# Fitting a nanobody to a charged helical surface on YdgT

A surface that mixes acidic, basic and hydrophobic side chains poses an awkward chemical problem. A binder must cover the nonpolar patches while giving partners to the charged groups it takes out of water, and a charge that suits one neighbor may repel the next. The largely helical site considered here, on the transcription modulator YdgT of Salmonella paratyphi A, was such a surface.

Target sequence: MTVQDYLLKFRKISSLESLEKLFDHLNYTLTDDMDIVNMYRAADHRRAELVSGGRLFDVGQVPQSVWRYVQ

Starting nanobody: EVQLVESGGGVVQPGGSLRLSCAASGFTFSSIYMYWYRQAAGIERELIASIFVRDSTYYVDSVKGRFTISRDNSENTMYLQMNSLRAEDTGLYYCAREKSGGYPDSEDDYYWGQGTLVTVSS

Modelled complex:
């Protein structure tokens, strides 16, 4: 699955708590290295959206200043 | 212009250690996803480690516990510490960076260094 595919899954979630629950589940169940790395990228992207009040950003377009709020 | 230059490769006996460096220029190093790949003769490049925006890391199973990826944003340099080297670790080691404007689906979506050769032989 691509980064965009995982981002669409994470975009069904509106809270950081629920996102981290899905992230933990995927991290335990995925076995393909590229699927895992793509999932990690999408989770970071969605974390950035959620800390920005739920604002959606296009792939590659998260502002640099937002990343300092992502933990 | 984005440039990536690997260094630190060499010949080492099994069980030995090497530290690879990836000097980056042409961009702000922090907030960028970066990767180490390797390529043995006759096969395609394989992912071995990655470092993400929060300095979180991922390692493929074959190197987990032996290799450590890190970066120094003040020096624009990423590192790969390789311990307990084995013959199967022999290959050309590349650092890589995602191109802006998209998620990488293929090698064409990355900026690549020229590679540094690691040879593990007794």
């Amino acid at each position: 699955m691509t980064v965009q595919d995982y981002l669409l899954k994470f975009r069904k979630i509106s809270s950081l708590e629920s996102l981290e629950k899905l992230f933990d589940h995927l991290n335990y169940t995925l076995t393909d290295d590229m699927d895992i790395v793509n999932m990690y990228r999408a989770a970071d992207h969605r974390r950035a959206e959620l800390v920005s009040g739920g604002r959606l950003f296009d792939v590659g377009q998260v502002p640099q200043s937002v990343w300092r709020y992502v933990q | 212009e984005v440039q990536l230059v690997e260094s630190g490769g060499g010949v080492v006996q099994p069980g030995g250690s090497l530290r690879l460096s990836c000097a980056a220029s042409g961009f702000t190093f922090s907030s960028i996803y970066m990767y180490w790949y390797r390529q043995a003769a006759g096969i395609e490049r394989e992912l071995i480690a990655s470092i993400f925006v929060r300095d979180s890391t991922y390692y493929v199973d074959s190197v987990k516990g032996r290799f450590t990826i890190s970066r120094d944003n003040s020096e624009n340099t990423m590192y790969l510490q390789m311990n307990s080297l084995r013959a199967e670790d022999t290959g050309l080691y590349y650092c890589a960076r995602e191109k802006s404007g998209g998620y990488p689906d293929s090698e064409d979506d990355y900026y690549w260094g020229q590679g540094t050769l690691v040879t593990v032989s007794s």

All complexes were computer models, and every binding outcome was a prediction drawn from them rather than a measurement. A script made each mutant from the best design so far, called the parent. Residues were numbered sequentially along each chain, without an antibody numbering scheme, and the replacements fell in the binder's three recognition loops, CDR1, CDR2 and CDR3. The starting nanobody could not be placed reliably on the target.

## Mutant 1: S31T/V53S/Y58H

The first mutant added a methyl group at S31 in CDR1 and made V53 and Y58 in CDR2 more polar. None of the old residues had assignable contacts. It scored below the parent and was discarded. Its own placement was also uncertain, leaving no structural explanation.

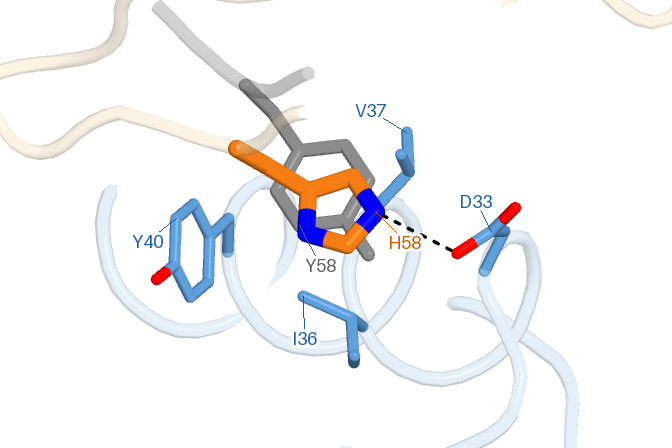
Y58H is shown near target D33, I36, V37 and Y40, with the old side chain gray, the new one orange and the target residues blue. In every panel, a dashed line is a polar contact in that particular model; the description keeps to bonds found in a majority of the models.

## Mutant 2: R54Y/Y103H

R54 in CDR2 exchanged its positive charge for an aromatic ring, and Y103 in CDR3 took a smaller ring; neither had known partners. The pair was predicted to be harmless but no help. No dependable binding mode emerged, and the parent stayed.

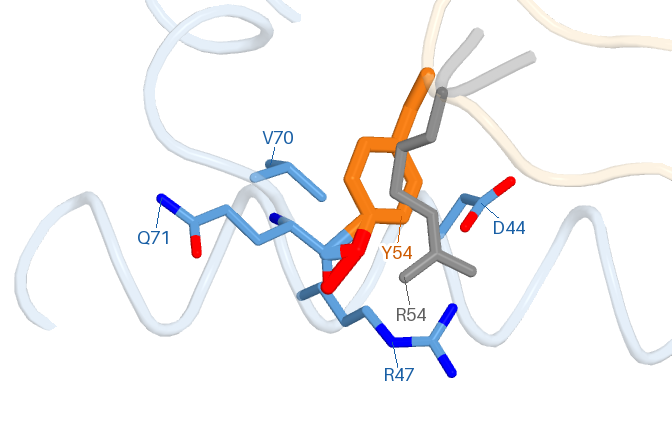
R54Y is shown beside target D44, R47, V70 and Q71.

## Mutant 3: Y33R/Y58F/G101H/Y103I

These replacements spanned all three loops, removing three tyrosine hydroxyls and giving the flexible G101 a side chain, all at positions with undefined contacts. Together they were expected to reduce affinity and were dropped. The complex remained unresolved, so none could be singled out.

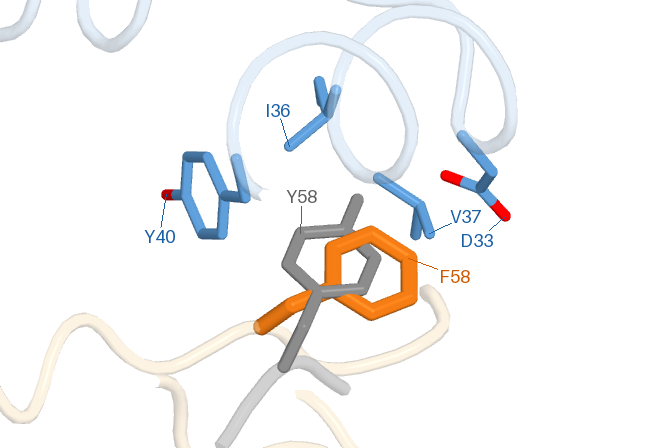
Y58F is shown with target D33, I36, V37 and Y40.

## Mutant 4: V53L/Y58H/P104A/D105T

CDR2 received a longer aliphatic side chain and a histidine, while CDR3 lost a rigid proline and a negative charge. What the old residues touched was unknown. The mutant scored about level with the parent, still lacked a settled orientation and was not kept.

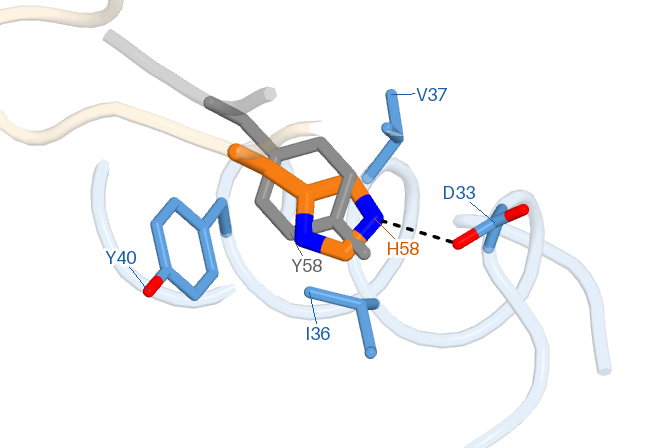
Y58H appears against target D33, I36, V37 and Y40.

## Mutant 5: R54Y/Y103Q

Binder R54 again became tyrosine, this time alongside a flexible amide in place of the Y103 ring. Both old residues still lacked defined partners. Predicted affinity was essentially unchanged, the model gave no trustworthy interface, and the parent remained.

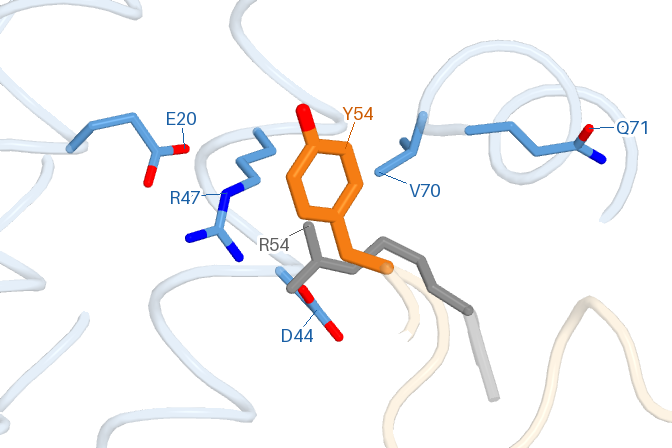
R54Y appears among target E20, D44, R47, V70 and Q71.

## Mutant 6: R54N

Here binder R54 alone, its contacts undetermined, became a short, neutral asparagine. The replacement was predicted to be harmful and was rejected. Although the effect belonged to one position, neither complex was certain enough to reveal its cause.

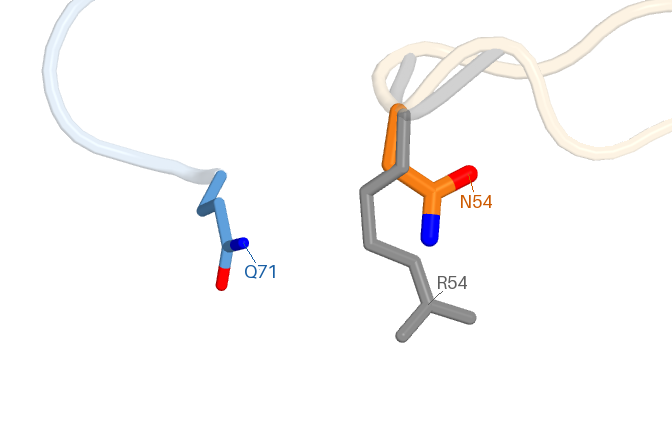
R54N is shown near target Q71, with the old binder laid onto the new pose.

## Mutant 7: R54G/Y58H/P104A

Glycine at binder position 54 and the loss of P104 allowed more backbone freedom in two loops, while Y58 became histidine. No partners were established for the old residues. The set was predicted to be neutral, left the placement ambiguous and was not carried forward.

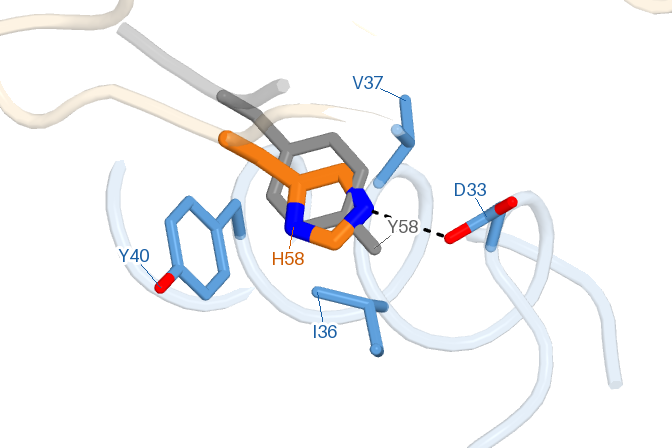
Y58H is drawn beside target D33, I36, V37 and Y40.

## Mutant 8: Y33D/R54F

An acid replaced Y33 in CDR1 and a hydrophobic ring replaced R54, making the binder more negative at two positions of unknown contact. This mutant scored below the parent and was set aside. Without a credible complex, the effects of charge and shape could not be separated.

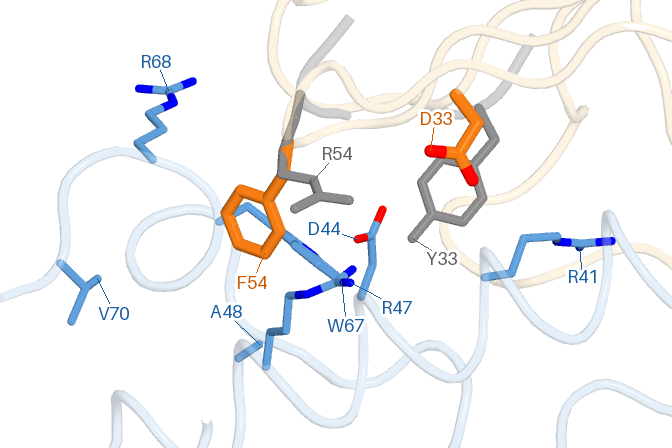
Y33D/R54F is shown with target R41, D44, R47, W67, R68 and V70.

## Mutant 9: S31V

The small, polar S31 of CDR1, with no assigned partner, became a branched, nonpolar valine. Affinity was expected to stay about the same. The binder's position remained doubtful, and the starting design continued as parent.

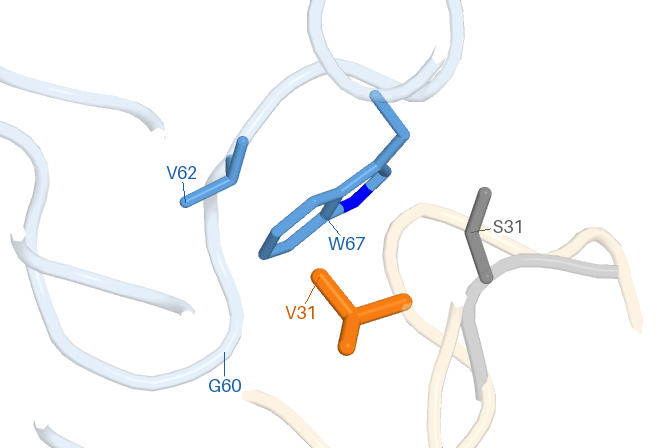
S31V is shown near target G60, V62 and W67, with the old binder superimposed on the new pose.

## Mutant 10: S56R

S56 in CDR2, likewise without an assigned partner, became a long, positively charged arginine. The replacement was expected to enhance affinity, and the mutant became the parent.

The complex was now defined well enough to interpret. Binder R56 lay against target Y40 and formed a salt bridge with target D44, although it also approached the like charge of target R47. Arginine can rest against a ring while its tip reaches a carboxylate, and that combination probably outweighed the repulsion. Serine offered neither the reach nor the charge.

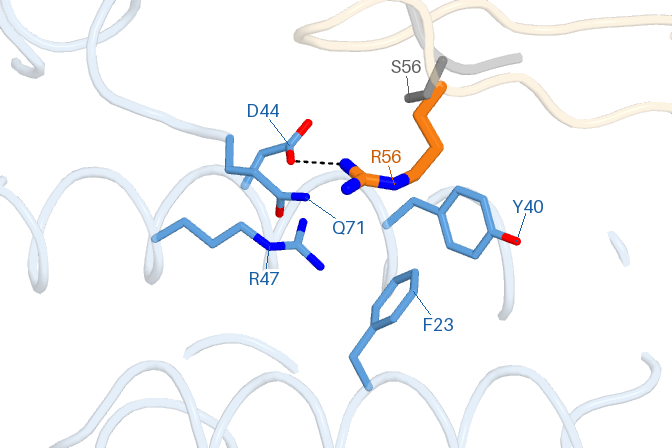
S56R is shown among target F23, Y40, D44, R47 and Q71.

## Mutant 11: R54G

In the new parent, binder R54 hydrogen-bonded to the backbone of target R68 and V70 and rested against Q71. Replacing it with glycine was predicted to be harmless, though without a gain, so the parent stayed.

G54 only grazed target Q71. Elsewhere, binder S30 gained hydrogen bonds to target Q64, and binder F52 met target R41. These contacts may have offset the loss, or the arginine's bonds may have been worth little against competition from water.

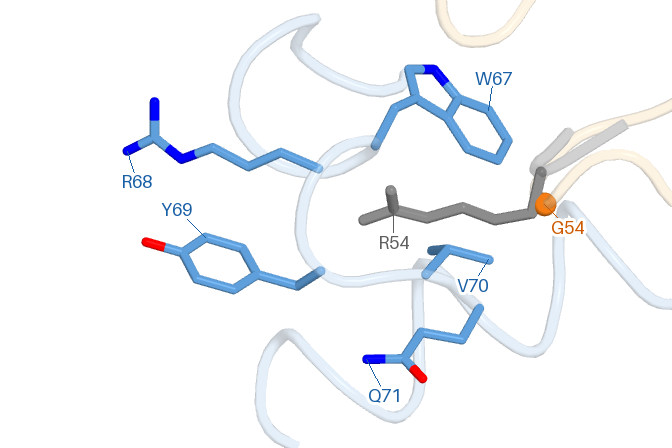
R54G is shown beside target W67, R68, Y69, V70 and Q71.

## Mutant 12: V53A/Y58H/E98D/D108G

Four binder side chains became smaller. V53 had touched target D44, W67 and V70, while Y58 had hydrogen-bonded to target D33 and covered I36, V37 and Y40. In CDR3, E98 had formed a salt bridge with target R41, and D108 had no lasting contact. The mutant scored about the same as the parent and was not retained.

The binder shifted. A53 lost most of its packing, H58 kept target D33 and I36, D98 preserved the salt bridge, and G108 skimmed target R41. Binder R56 lost its bridge to target D44, and binder Y103 left target V3 and V59. New hydrogen bonds from binder Y33 and Y35, to the target's Y40 backbone and R41 respectively, may have compensated.

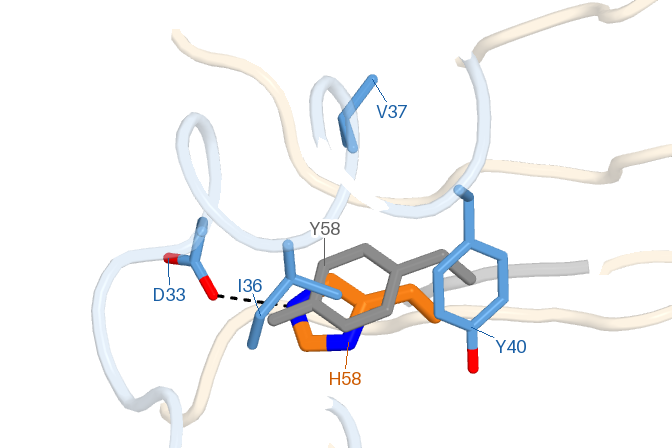
Y58H is shown alongside target D33, I36, V37 and Y40.

## Mutant 13: R54G/G101M/Y103Q

R54G again removed the arginine that reached the target's C-terminal residues, now with two CDR3 replacements. G101 had only brushed target V59 and G60, whereas Y103 had contacted target V3, R41 and V59 and hydrogen-bonded to H45. The mutant scored far above the parent, and all three replacements were carried forward.

M101 packed against target W67, while Q103 lay against target T2 and V3 and hydrogen-bonded to the V3 backbone. Binder Y33 and Y35 gained hydrogen bonds to target R41. Binder R56 moved its packing from target Y40 to R47, and binder V53 stopped packing against target D44.

Because R54G alone had been neutral, the CDR3 pair was the likelier source of the gain, perhaps by covering the tryptophan and securing the target's N-terminus. Neither replacement was isolated, however, and Y103Q had brought no evident benefit in mutant 5.

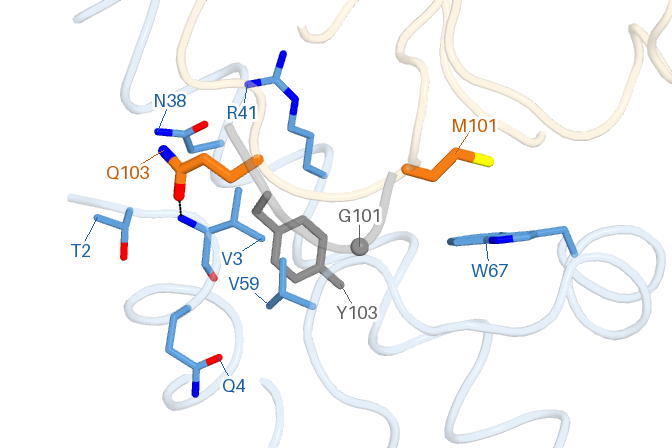
G101M/Y103Q is shown with target T2, V3, N38, R41, V59 and W67.

## Mutant 14: F52R/V53N/R56D/Q103S

This set made two hydrophobic CDR2 residues polar, reversed the charge at position 56 and shortened Q103. F52 had rested on target Y40 and R41. V53 had contacted target W67 and V70, with its backbone bonded to D44. R56 had paired with target D44 and touched F23, R47 and the Q71 backbone, while Q103 had held target T2 and V3.

The combination was predicted to be severely harmful and was discarded. The binder could no longer be placed reliably. Lost nonpolar packing and a new acid near target D44 were both plausible causes, but four simultaneous replacements left their shares unknown.

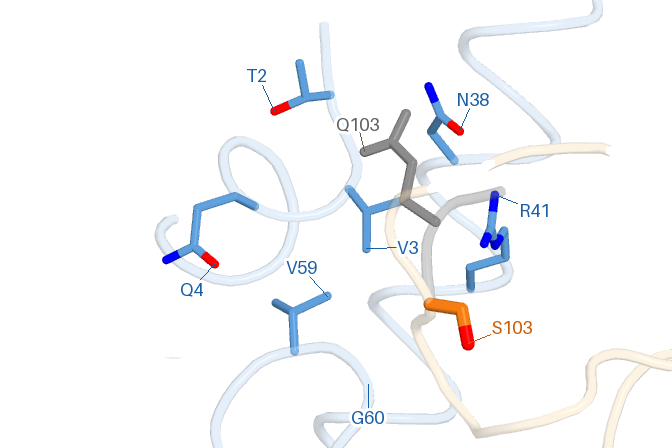
Q103S is shown near target T2, V3, Q4, N38, R41, V59 and G60.

## Mutant 15: F52K

Binder F52, whose ring lay against target Y40 and R41, became lysine with no other change. This was expected to reduce affinity greatly, and the parent was kept.

Again the defined binding mode disappeared. Lysine probably failed both by removing a flat packing surface and by bringing a positive charge toward target R41. The result suggested that F52R could have accounted for much of the previous mutant's loss.

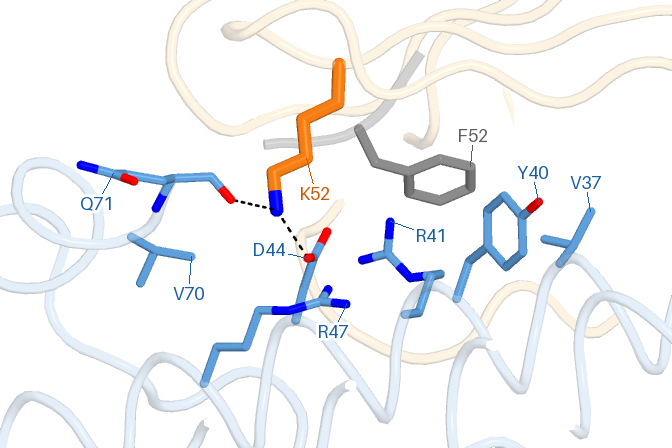
F52K is shown among target V37, Y40, R41, D44 and R47.

## Mutant 16: Y58H/S100E/M101Q

Histidine replaced binder Y58, which spanned target D33, I36, V37 and Y40. In CDR3, glutamate replaced S100, which scarcely reached target G60, and glutamine replaced M101 on target W67. The set was predicted to be harmless but did not displace the parent.

H58 covered less of the helix yet kept the hydrogen bond to target D33, E100 stayed peripheral, and Q101 still lay on target W67. Binder V53 and R56 regained packing on target D44 and Y40 respectively, while binder D61 approached the like-charged target D33. Position 101 thus seemed not to require a strictly hydrophobic side chain.

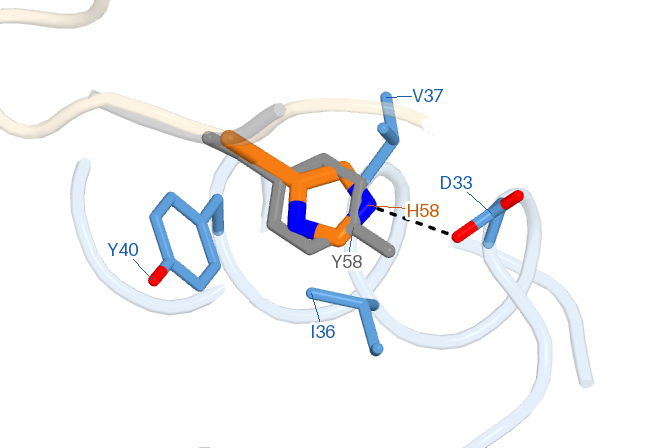
Y58H is drawn with target D33, I36, V37 and Y40.

## Mutant 17: S31T/Y33H/S100E/M101Q

The same two CDR3 replacements, near target G60 and W67, were joined by two in CDR1. Binder S31 had touched target W67, and binder Y33 had packed against target R41 and D44 while hydrogen-bonding to the R41 backbone. The mutant scored slightly above the parent and took its place.

T31 reached target R68 as well as W67, E100 grazed target G60 and Q61, and Q101 stayed on W67. H33 retained only the packing on target D44, and binder V53 lost its backbone hydrogen bond to that residue. Comparison with mutant 16 pointed tentatively to the CDR1 pair or the retention of Y58, but the contacts did not clearly explain this small gain.

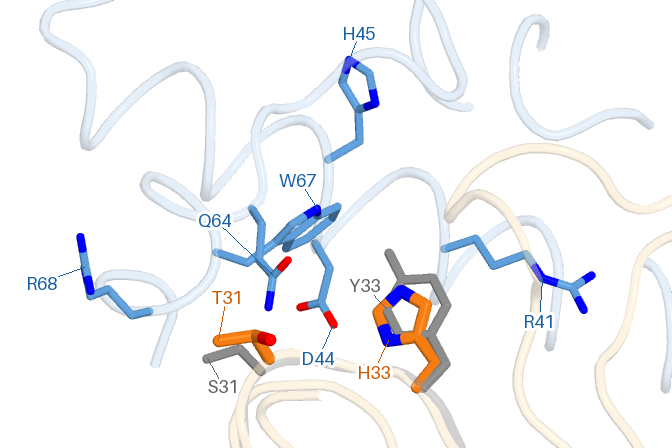
S31T/Y33H is shown with target R41, D44, H45, Q64, W67 and R68.

## Mutant 18: T28H/T57W/Q101Y/Q103S

Three binder positions received rings, and a fourth was shortened. T28 and T57 had made glancing contact with target Q64 and Y40 respectively. Q101 had lain on target W67, and Q103 had hydrogen-bonded to target N38 and the V3 backbone. The mutant scored far below the parent and was rejected.

H28 and W57 remained marginal. Y101 added hydrogen bonds to target G60 and Q64, and binder H33 and Y35 gained contacts too. However, S103 exchanged both glutamine hydrogen bonds for one to target R41. Binder T31 left target W67, binder P104 left target R41, and R56 lost a salt bridge that it had made with target E20 in the parent. The losses presumably mattered more than the additions, though no single replacement could be blamed.

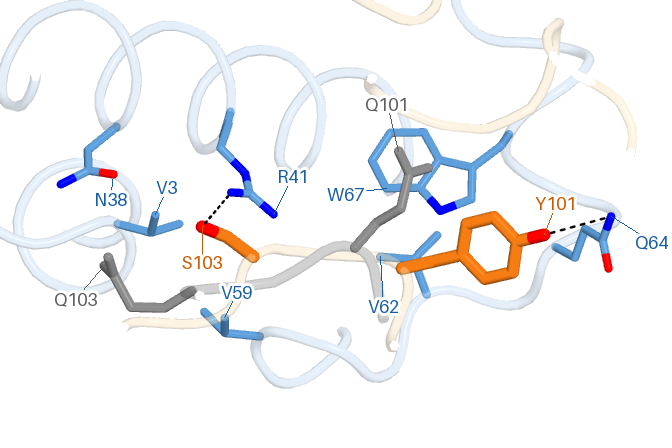
Q101Y/Q103S is shown near target V3, N38, R41, V59, V62, Q64 and W67.

## Mutant 19: V53L/D105T

Binder V53, which contacted target W67 and V70, grew by one carbon, and D105 in CDR3, which had no persistent partner, lost its charge. The pair was predicted to be helpful, and both replacements were kept.

L53 retained those contacts, added packing on target D44 and restored the backbone hydrogen bond to it. Binder H33 also hydrogen-bonded to D44, and both H33 and F52 packed against target R41. T105 still had no steady partner, so a closer fit by leucine was a plausible explanation, although it was not isolated. Both replacements had appeared in the neutral mutant 4, suggesting that their value depended on the surrounding sequence.

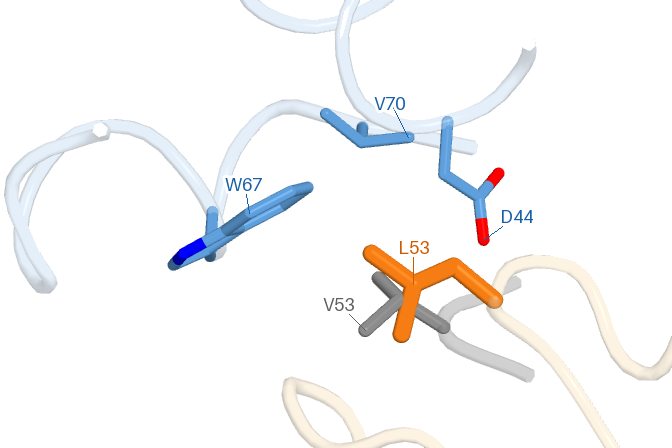
V53L is shown against target D44, W67 and V70.

## The final design and what the predictions favored

Mutant 19 was the best design overall and scored far above the start. It carried S31T/Y33H/V53L/R54G/S56R/S100E/G101Q/Y103Q/D105T, and its interface was modelled with confidence.

Final sequence: EVQLVESGGGVVQPGGSLRLSCAASGFTFSTIHMYWYRQAAGIERELIASIFLGDRTYYVDSVKGRFTISRDNSENTMYLQMNSLRAEDTGLYYCAREKEQGQPTSEDDYYWGQGTLVTVSS

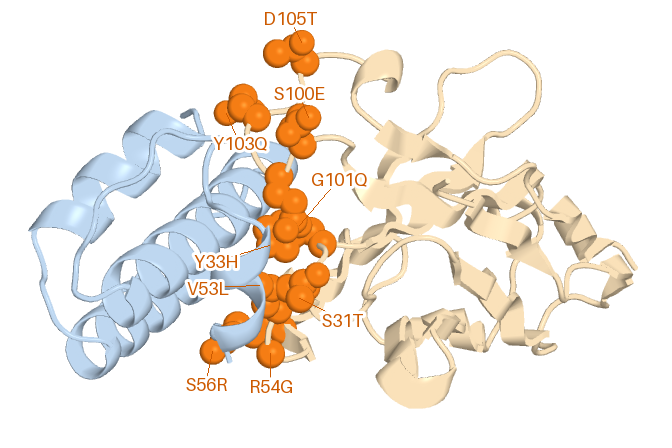
The whole final complex is shown with the target pale blue, the binder pale orange and the side chains that differ from the start as orange spheres.

In CDR2, the predictions favored an aromatic F52 against target V37, Y40 and R41, and an aliphatic L53 against target D44, W67 and V70. They also favored a long, basic R56, which ended up packed on target F23 and R47 and paired with E20. Positions 52 and 56 had the firmest support, from single replacements. Binder Y58 covered the helix from target D33 to Y40, although histidine was tolerated in some combinations, and position 54 needed no side chain.

Around this core, the models favored polar side chains that could also pack. Binder H33, Y35, E98, P104 and Y110 surrounded target R41, with E98 supplying the opposite charge. Target W67 was covered by binder T31 and a long, flexible methionine or glutamine at 101, while binder Q103 linked target N38 to the V3 backbone.

The predictions argued most directly against trading the ring at binder position 52 for a positive charge. An acid at 56, a small polar residue at 53, serine at 103 and bulky rings at 57 and 101 also warranted caution, though each appeared only within a group of replacements that scored below its parent.